Tuning a nanobody against a nematode glutathione transferase

The target is a glutathione transferase from Acrobeloides nanus, possibly just one domain of the enzyme. The site is a mostly helical surface, rich in aromatic and aliphatic side chains, with a few lysines and arginines among them.

Target sequence: MVLAGCSEEDKETCFKEKFMPAVEKTFPVLIRYLRESESGFFFKSGVSWVDFFIANKVLSLNGFHPELFEKYNELKEHCDRVHSLPQLKNYLEKREKTPF

Starting nanobody: QVQLVESGGGLVQAGDSLRLSCAASGRIDSGYVMAWFRQAPGKEREFVAAIMWSDGETYYADSVRGRFTISKDNAKNTVNLRMNSLKSEDTAIYYCAAESFFHFLLLLLGEGGDYWGQGTQVTVSS

The predicted pose of the binder on its target:
């Protein structure tokens, strides 16, 4: 909800009026990029930090709103794929060296 | 619409430090991401660093991680980029962006952002 600017508002109203419209506008575009890359990741060249960033947010969203990923299953599949990578350990280690 | 003004660029030598500042003309929504992008001559604009306005979580491109630090000042409505250990490869025009989180995702993938300022030039000579 904070991602949609909902920190000071009724969570239910903000979810329906701000968060879901933003999801419905952007997630299909994300899926289009995934399909067009043909790599299983957002870029043709393979996995990058963008995949780790998006997969981390998808993981969090799936924890709170798993119903989203019945419609946007390809993003959940991407998330699972990224979290299975050995390279994720390297990304998380680098991130911890700059905690802010 | 929020207007952004970058400042702090200049000509420096490799190894030097610079501090860029980005001032926003309006209130920044808690759902926004403030970010720096840069564009070198003949190259495409690339992501440098971002900060979530709500909780201050930061993100960096690998090429600058450990050398650059993004920070925010809520009272001044500004975002700063402290650049240490500058290299000639850092020479570019640096642009500030303020985007909703969802639009920021699209910017990372190369979708057009229409709201780029004039930027501030950073030139690193060796």
């Amino acid at each position: 909800m904070v991602l949609a600017g909902c920190s000071e508002e009724d969570k239910e109203t903000c979810f329906k009026e701000k968060f879901m419209p933003a999801v419905e506008k952007t997630f299909p575009v994300l899926i289009r990029y995934l399909r067009e890359s043909e790599s299983g990741f957002f870029f043709k060249s393979g996995v990058s930090w963008v995949d780790f960033f998006i997969a981390n947010k998808v993981l969090s969203l799936n924890g709170f709103h798993p119903e989203l990923f019945e419609k946007y299953n390809e993003l959940k599949e991407h998330c699972d794929r990224v979290h299975s990578l050995p390279q994720l350990k390297n990304y998380l280690e680098k991130r911890e060296k700059t905690p802010f | 619409q929020v207007q952004l003004v970058e400042s702090g660029g200049g000509l420096v030598q490799a190894g030097d430090s610079l501090r860029l500042s980005c001032a926003a003309s309006g209130r920044i929504d808690s759902g926004y991401v403030m970010a720096w992008f840069r564009q070198a001559p003949g190259k495409e604009r690339e992501f440098v660093a971002a900060i979530m306005w709500s909780d201050g979580e930061t993100y960096y491109a690998d090429s600058v991680r450990g050398r650059f630090t993004i920070s925010k000042d809520n009272a001044k409505n500004t975002v700063n980029l402290r650049m240490n250990s500058l290299k000639s490869e850092d020479t570019a025009i640096y642009y500030c962006a303020a985007e909703s989180f969802f639009h920021f995702l699209l910017l990372l993938l190369g979708e057009g952002g229409d709201y780029w300022g004039q930027g501030t030039q950073v030139t690193v000579s060796s």

All structures and binding outcomes here are computational estimates, and none has been measured. Numbering runs sequentially along each chain, without an antibody scheme. Mutated residues always belong to the binder, and the residues they touch belong to the target. Each trial is compared with the reference, the best design so far, beginning with the starting nanobody.

Trial 1 changes Glu57 to Asp in CDR2, and Phe102 to Tyr and Leu105 to Phe in CDR3. Glu57 forms salt bridges with target Lys57 and Arg95, Leu105 rests on Leu30 and Phe53, and Phe102 lies against Ala4, Phe19, Ala22, Val23, Thr26 and Phe27. The set is expected to reduce affinity sharply, and no reliable binding pose emerges. A hydroxyl in a greasy pocket, crowding at 105 or a shorter acid could each be responsible.

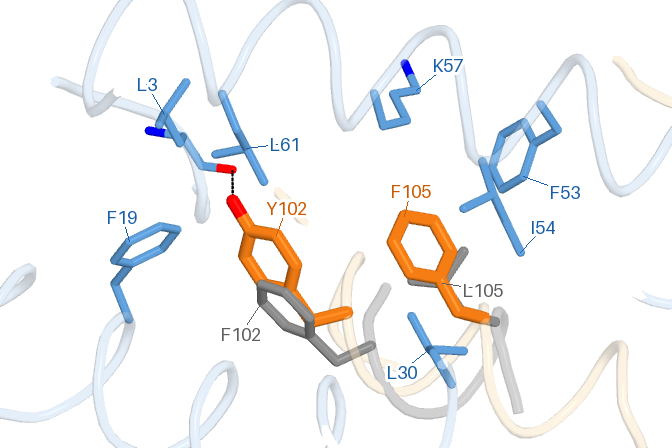
Phe102 to Tyr and Leu105 to Phe near target Phe19, Leu30 and Phe53, with old side chains gray, new ones orange and target residues blue. In every panel, a dashed line is a polar contact in that particular model; only those that persist from model to model count as bonds in the text.

Trial 2 takes Ser30 to Thr in CDR1, Met52 to Trp in CDR2 and Leu106 to Phe in CDR3. Ser30 and Met52 only graze the target's N-terminus, while Leu106 sits on Thr26 and Val29. Predicted affinity falls steeply. The complex cannot be modelled with confidence, perhaps because one of the new rings is too bulky.

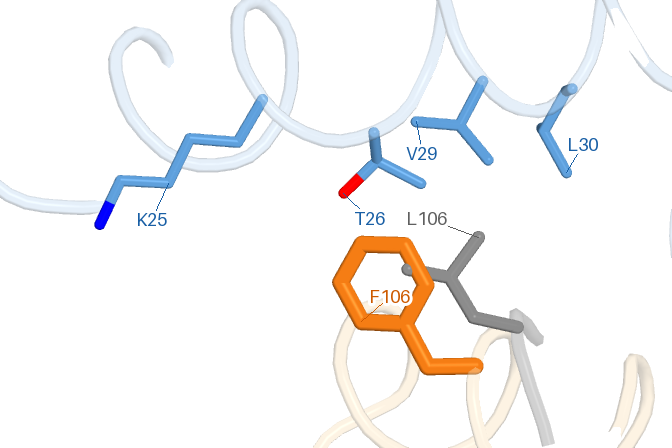
Leu106 to Phe beside target Thr26, Val29 and Leu30.

Trial 3 combines Ser30 to Ala, Gly31 to Asn and Phe102 to Val. The first two brush the target's N-terminus, and Phe102 occupies the pocket around Phe19. This is expected to reduce affinity. Ala30 picks up Ala4, and Val102 keeps most of the ring's neighbours, but binder Phe101 loses Leu3. Valine probably fills the pocket less completely.

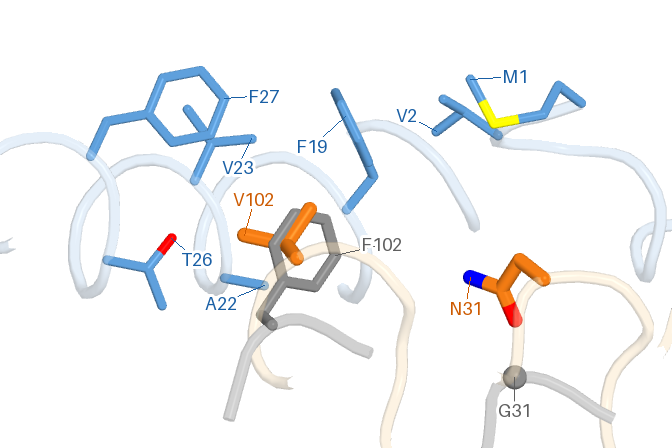
Phe102 to Val and Gly31 to Asn, with target Val2, Phe19, Val23 and Phe27.

Trial 4 changes Thr58 to Tyr, Phe102 to His and Leu109 to Ile. Thr58 in CDR2 skims target Pro99 and Phe100, Phe102 is in its pocket, and Leu109 in CDR3 contacts Tyr33, Phe42 and Phe43. Weaker binding is predicted. Tyr58 gains a hold on Pro99 and Ile109 trades Phe43 for Leu30, while His102 loses Ala4 and Phe27. The smaller, more polar ring is a plausible culprit.

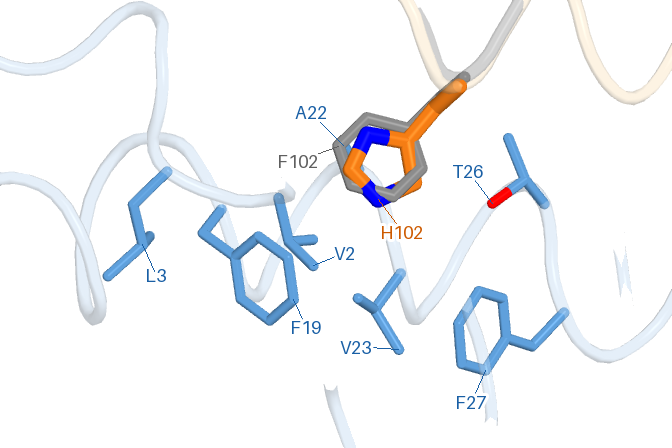
Phe102 to His among target Phe19, Ala22, Val23, Thr26 and Phe27.

Trial 5 pairs Tyr59 to Leu with Leu109 to Ile. Tyr59 in CDR2 lies on Phe53 and hydrogen-bonds to Lys57, and Leu109 meets Tyr33, Phe42 and Phe43. The pair is expected to enhance affinity and becomes the reference. Leu59 gives up the hydrogen bond but spans Trp49 and Phe53. Ile109 again swaps Phe43 for Leu30, which binder Leu106 also reaches. Better nonpolar packing may explain the gain, though neither mutation is tested alone.

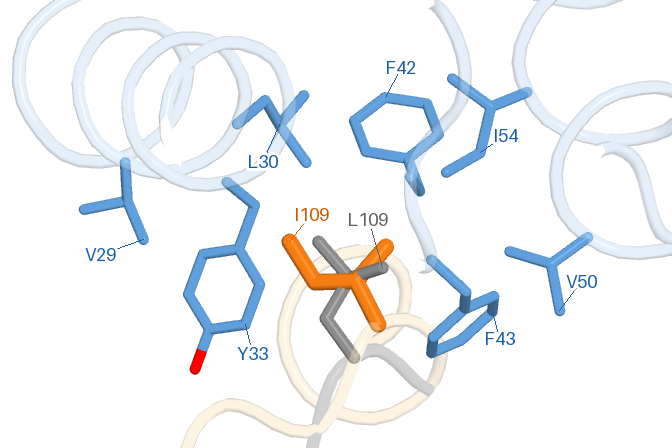
Leu109 to Ile with target Leu30, Tyr33, Phe42 and Phe43.

Trial 6 takes Leu59 to Phe and Leu106 to Tyr. Leu59 covers Trp49 and Phe53, and Leu106 covers Thr26, Val29 and Leu30. A large loss of affinity is expected, with no dependable pose. Since the starting design accommodates a ring at 59, suspicion falls more on the ring at 106.

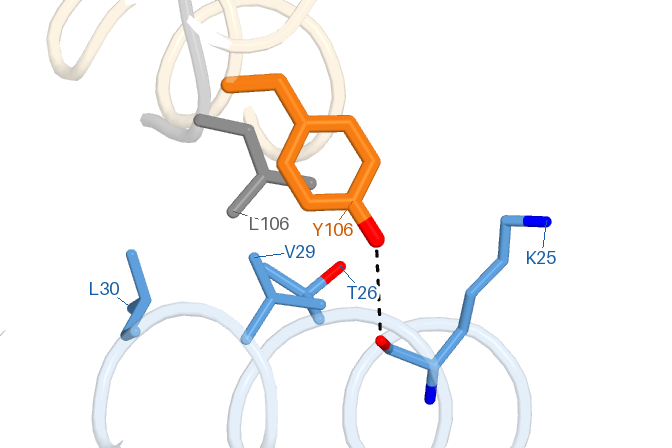
Leu106 to Tyr next to target Thr26, Val29 and Leu30.

In trial 7, Ser54 goes to Leu in CDR2 and Leu108 to Ile in CDR3. Ser54 has no consistent partner, and Leu108 leans on Trp49 and Phe53. Expected affinity is essentially unchanged, so the reference stays. Leu54 finds Val2 and Ile108 adds Val50 and Ile54, but binder Leu106 slips off Leu30. The gains and losses may simply cancel.

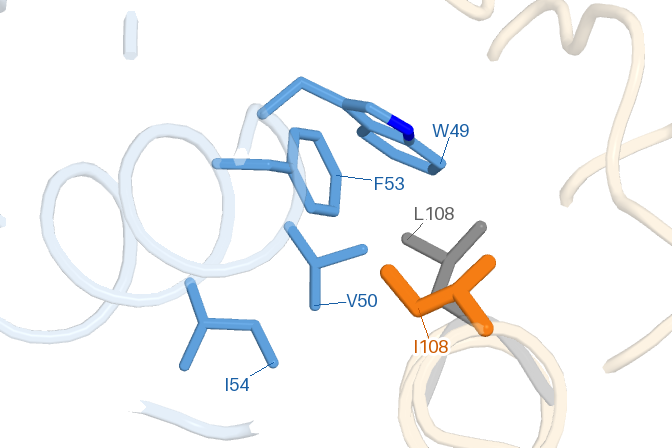
Leu108 to Ile against target Trp49, Val50, Phe53 and Ile54.

Trial 8 changes Ser100 to Gln and His103 to Tyr, both in CDR3. Ser100 makes no lasting contact, and His103 just reaches Thr26. These are expected to enhance affinity, and both are carried forward. Tyr103 lies along Ala22, Lys25 and Thr26, and binder Phe102 now reaches Leu61. The larger ring covering more helix is the likelier cause, though Gln100, still away from the target, could influence the loop's shape.

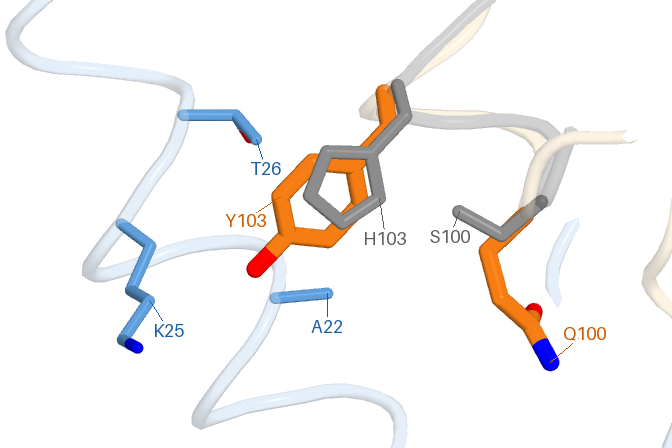
His103 to Tyr and Ser100 to Gln, with target Ala22, Lys25 and Thr26.

Trial 9 tries Ser54 to Val, Glu57 to Gln and Ile109 to Tyr. Ser54 is free, Glu57 pairs with target Lys57, and Ile109 nestles among Leu30, Tyr33 and Phe42. Predicted binding is much weaker, and the nanobody has no convincing placement. Tyrosine may be too big for the hollow at 109, although the salt bridge disappears too.

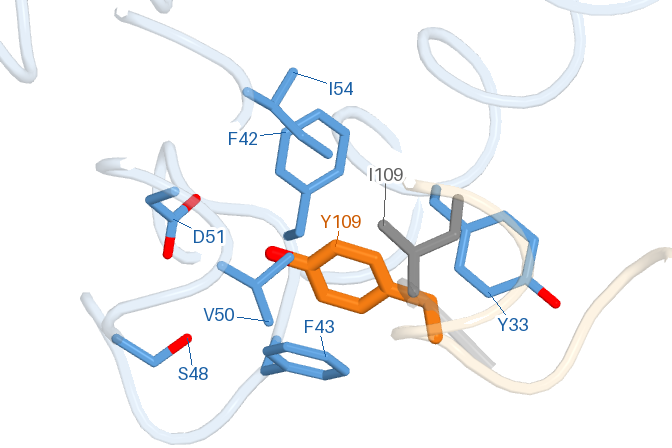
Ile109 to Tyr, overlaid on the reference pose, near target Tyr33, Phe42 and Phe43.

Trial 10 changes Leu59 to Pro, Phe101 to Ile and Phe102 to Ile. Leu59 touches Trp49 and Phe53, Phe101 touches Phe53 and Lys57, and Phe102 fills its pocket. The combination is expected to reduce affinity. Pro59 loses Trp49, Ile101 only grazes Lys57, and Ile102 loses Val23, Phe27 and Leu61. All three bury less surface, which probably accounts for the decline.

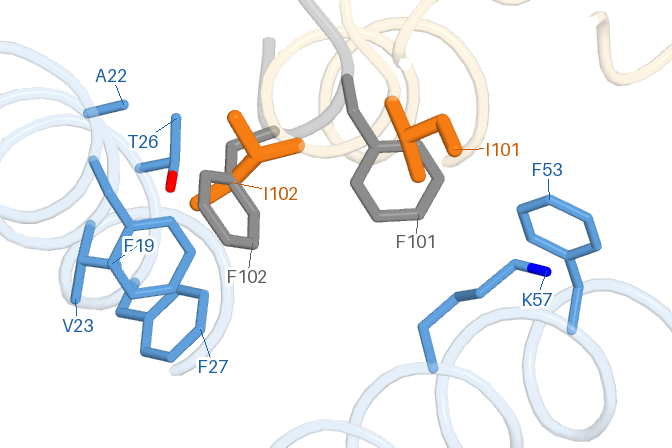
Phe102 to Ile and Phe101 to Ile, with target Phe19, Phe27, Phe53 and Lys57.

Trial 11 takes Met52 to Leu and Leu59 to Glu. Met52 brushes Phe53, and Leu59 bridges Trp49 and Phe53. Affinity is predicted to drop. Leu52 reaches Met1, Glu59 keeps only Phe53, and binder Phe102 loses Leu61. A carboxylate is probably a poor cover for this aromatic patch.

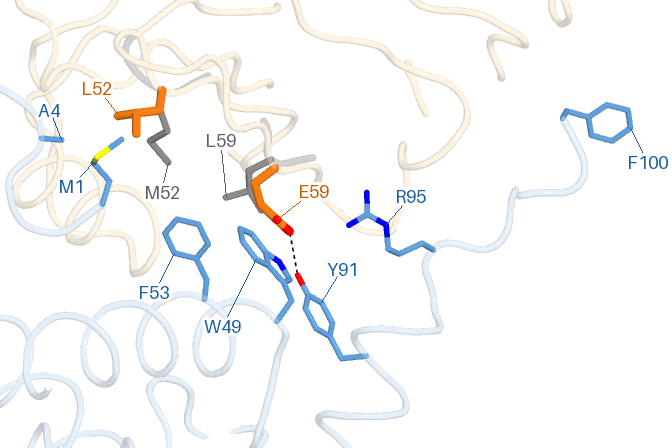
Leu59 to Glu and Met52 to Leu, with target Met1, Trp49 and Phe53.

Trial 12 combines Phe102 to Arg with Leu106 to Val. The old residues occupy the Phe19 pocket and the helix face at Thr26, Val29 and Leu30, respectively. This is expected to reduce affinity greatly, and no trustworthy pose remains. Burying a charge among nonpolar residues is usually costly, and valine may also be too short.

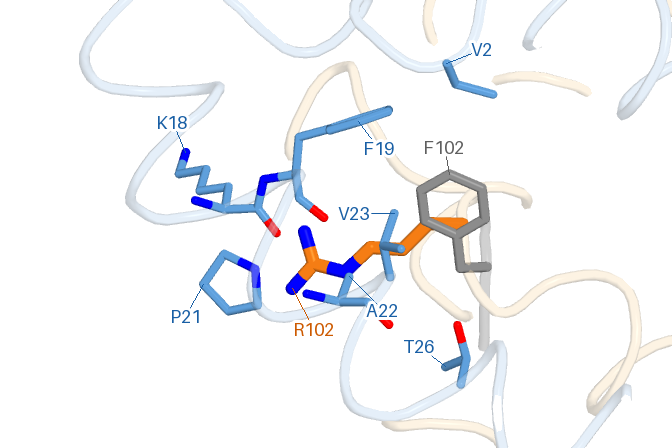
Phe102 to Arg, overlaid on the reference pose, near target Phe19, Ala22 and Val23.

Trial 13 changes Asp29 to Gly, Phe101 to Arg and Phe102 to Leu. Asp29 in CDR1 forms a salt bridge with Lys18, Phe101 rests on Phe53 and Lys57, and Phe102 sits in its pocket. The prediction is a severe loss of affinity. The nanobody shifts, the salt bridge goes, Arg101 moves to Met1 and Val2, and Leu102 retains only Phe19, Ala22 and Val23. Removing both rings probably unseats the loop.

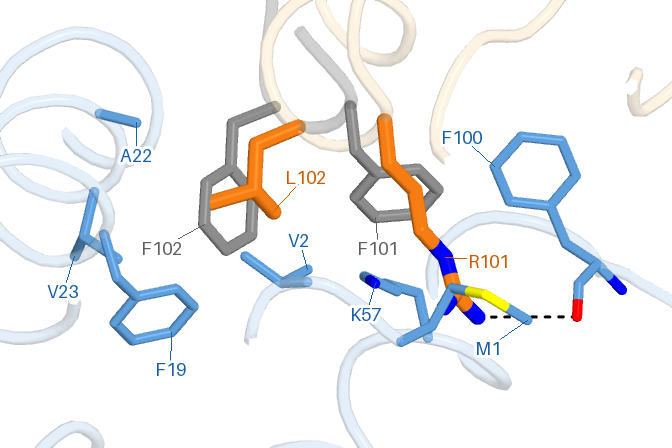
Phe102 to Leu and Phe101 to Arg, with target Met1, Val2, Phe19 and Lys57.

Trial 14 takes Met52 to Phe, Glu57 to Val and Gly113 to Ala. Met52 lightly touches Phe53, Glu57 pairs with target Lys57, and Gly113 in CDR3 has no regular partner. The trio is expected to enhance affinity and forms the new reference. Phe52 still only skims Phe53, Val57 and Ala113 make no stable contact, and binder Leu105 loses Leu30. The contacts do not explain this gain, but the salt bridge appears dispensable here.

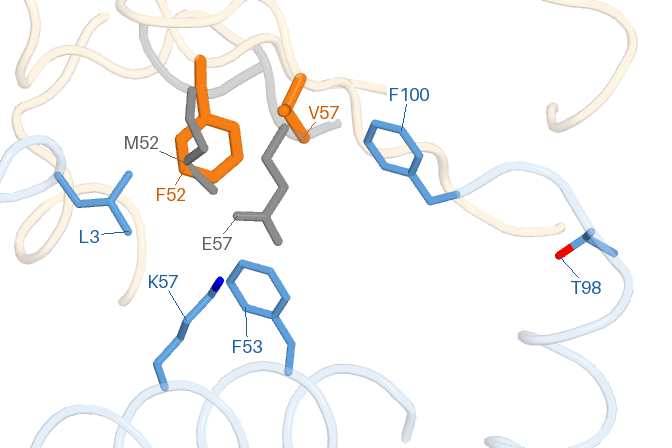
Glu57 to Val and Met52 to Phe near target Phe53 and Lys57.

Trial 15 changes Ser30 to Tyr, Gly31 to Arg and Phe102 to Arg. The CDR1 pair lightly touches the target's N-terminus around Gly5, and Phe102 remains in the Phe19 pocket. Far weaker binding is expected. No credible pose is found, as in the earlier trial with Arg102, which again suggests that the pocket disfavors charge.

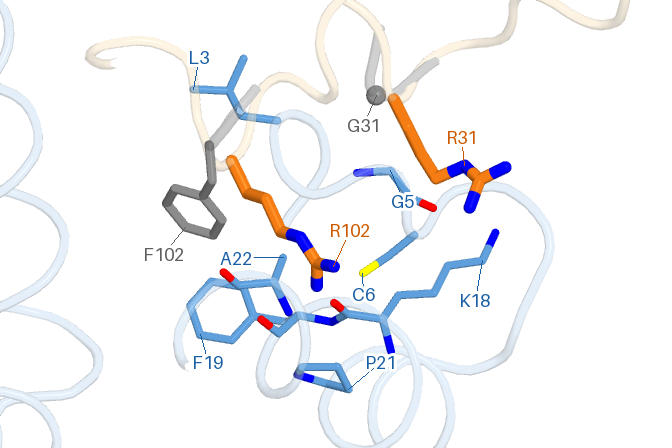
Phe102 to Arg and Gly31 to Arg, overlaid on the reference pose, with target Leu3, Gly5 and Phe19.

Trial 16 pairs Leu106 to Ser with Glu111 to Asp in CDR3. Leu106 lies on Thr26, Val29 and Leu30, while Glu111 forms a salt bridge with Arg32 and both hydrogen-bonds to and leans on Tyr33. Computed affinity drops heavily, leaving the pose uncertain. Serine gives up nonpolar surface, and aspartate may fall short of glutamate's partners.

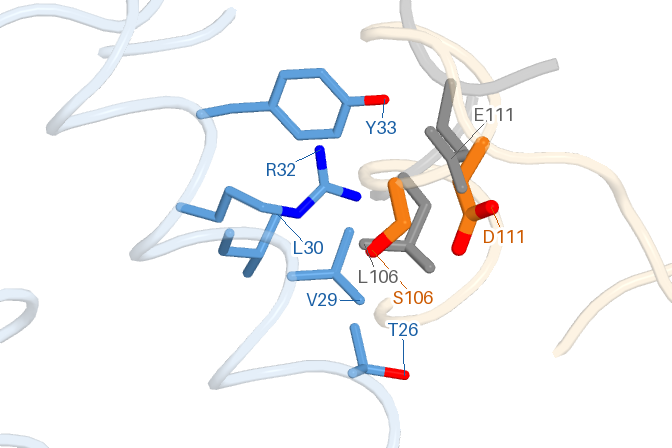
Glu111 to Asp and Leu106 to Ser, with target Val29, Leu30, Arg32 and Tyr33.

Trial 17 returns Val57 to Glu and changes Ile109 to Arg. Val57 has no firm contact, and Ile109 sits among Leu30, Tyr33 and Phe42. The two are expected to reduce affinity drastically, with no well-defined complex. Earlier references carry Glu57, so a long, charged arginine in the nonpolar hollow is the likelier problem.

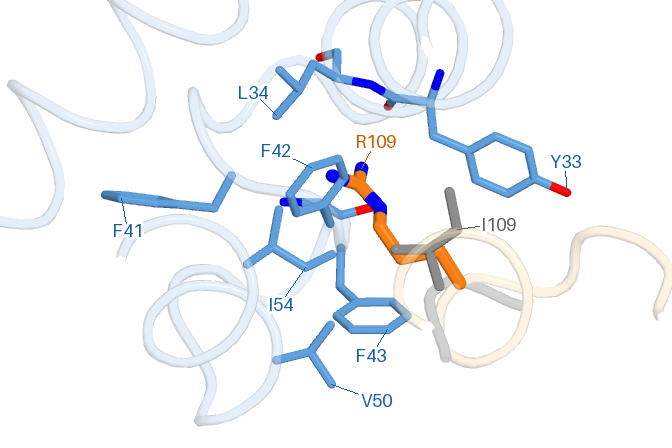
Ile109 to Arg, overlaid on the reference pose, among target Tyr33, Phe42 and Phe43.

The best design overall is the one from trial 14, carrying Phe52, Val57, Leu59, Gln100, Tyr103, Ile109 and Ala113. Its interface is modelled with confidence, and its predicted affinity is far better than that of the start.

Final nanobody: QVQLVESGGGLVQAGDSLRLSCAASGRIDSGYVMAWFRQAPGKEREFVAAIFWSDGVTLYADSVRGRFTISKDNAKNTVNLRMNSLKSEDTAIYYCAAEQFFYFLLLLIGEGADYWGQGTQVTVSS

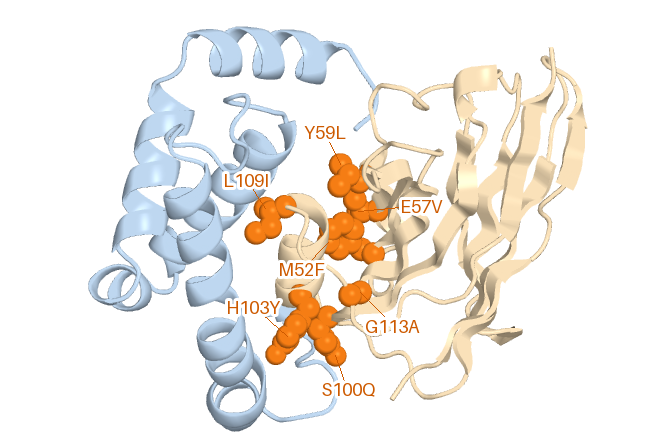
The final complex, with the target pale blue, the binder pale orange and side chains that differ from the start as orange spheres.

For this target, the predictions favor a closely fitted hydrophobic CDR3. Binder Phe102 fills the pocket formed by target Phe19, Ala22, Val23, Thr26, Phe27 and Leu61, with Tyr103 on the helix alongside. Binder Leu106 suits target Thr26, Val29 and Leu30, and a branched aliphatic residue at 109 suits Leu30, Tyr33 and Phe42. The target's Trp49 and Phe53 patch takes nonpolar cover from binder Phe47 in the framework, Leu59, Phe101, Leu105 and leucine or isoleucine at 108. Binder Glu111 supplies the polar anchor at target Arg32 and Tyr33, whereas an acid at binder position 57 seems unnecessary.

The predictions argue against replacing Phe102 or Leu106, putting tyrosine or arginine at 109, and putting proline or an acid at 59. Every trial changes several residues at once, so the warnings that recur, at 102 and 106, deserve the most weight.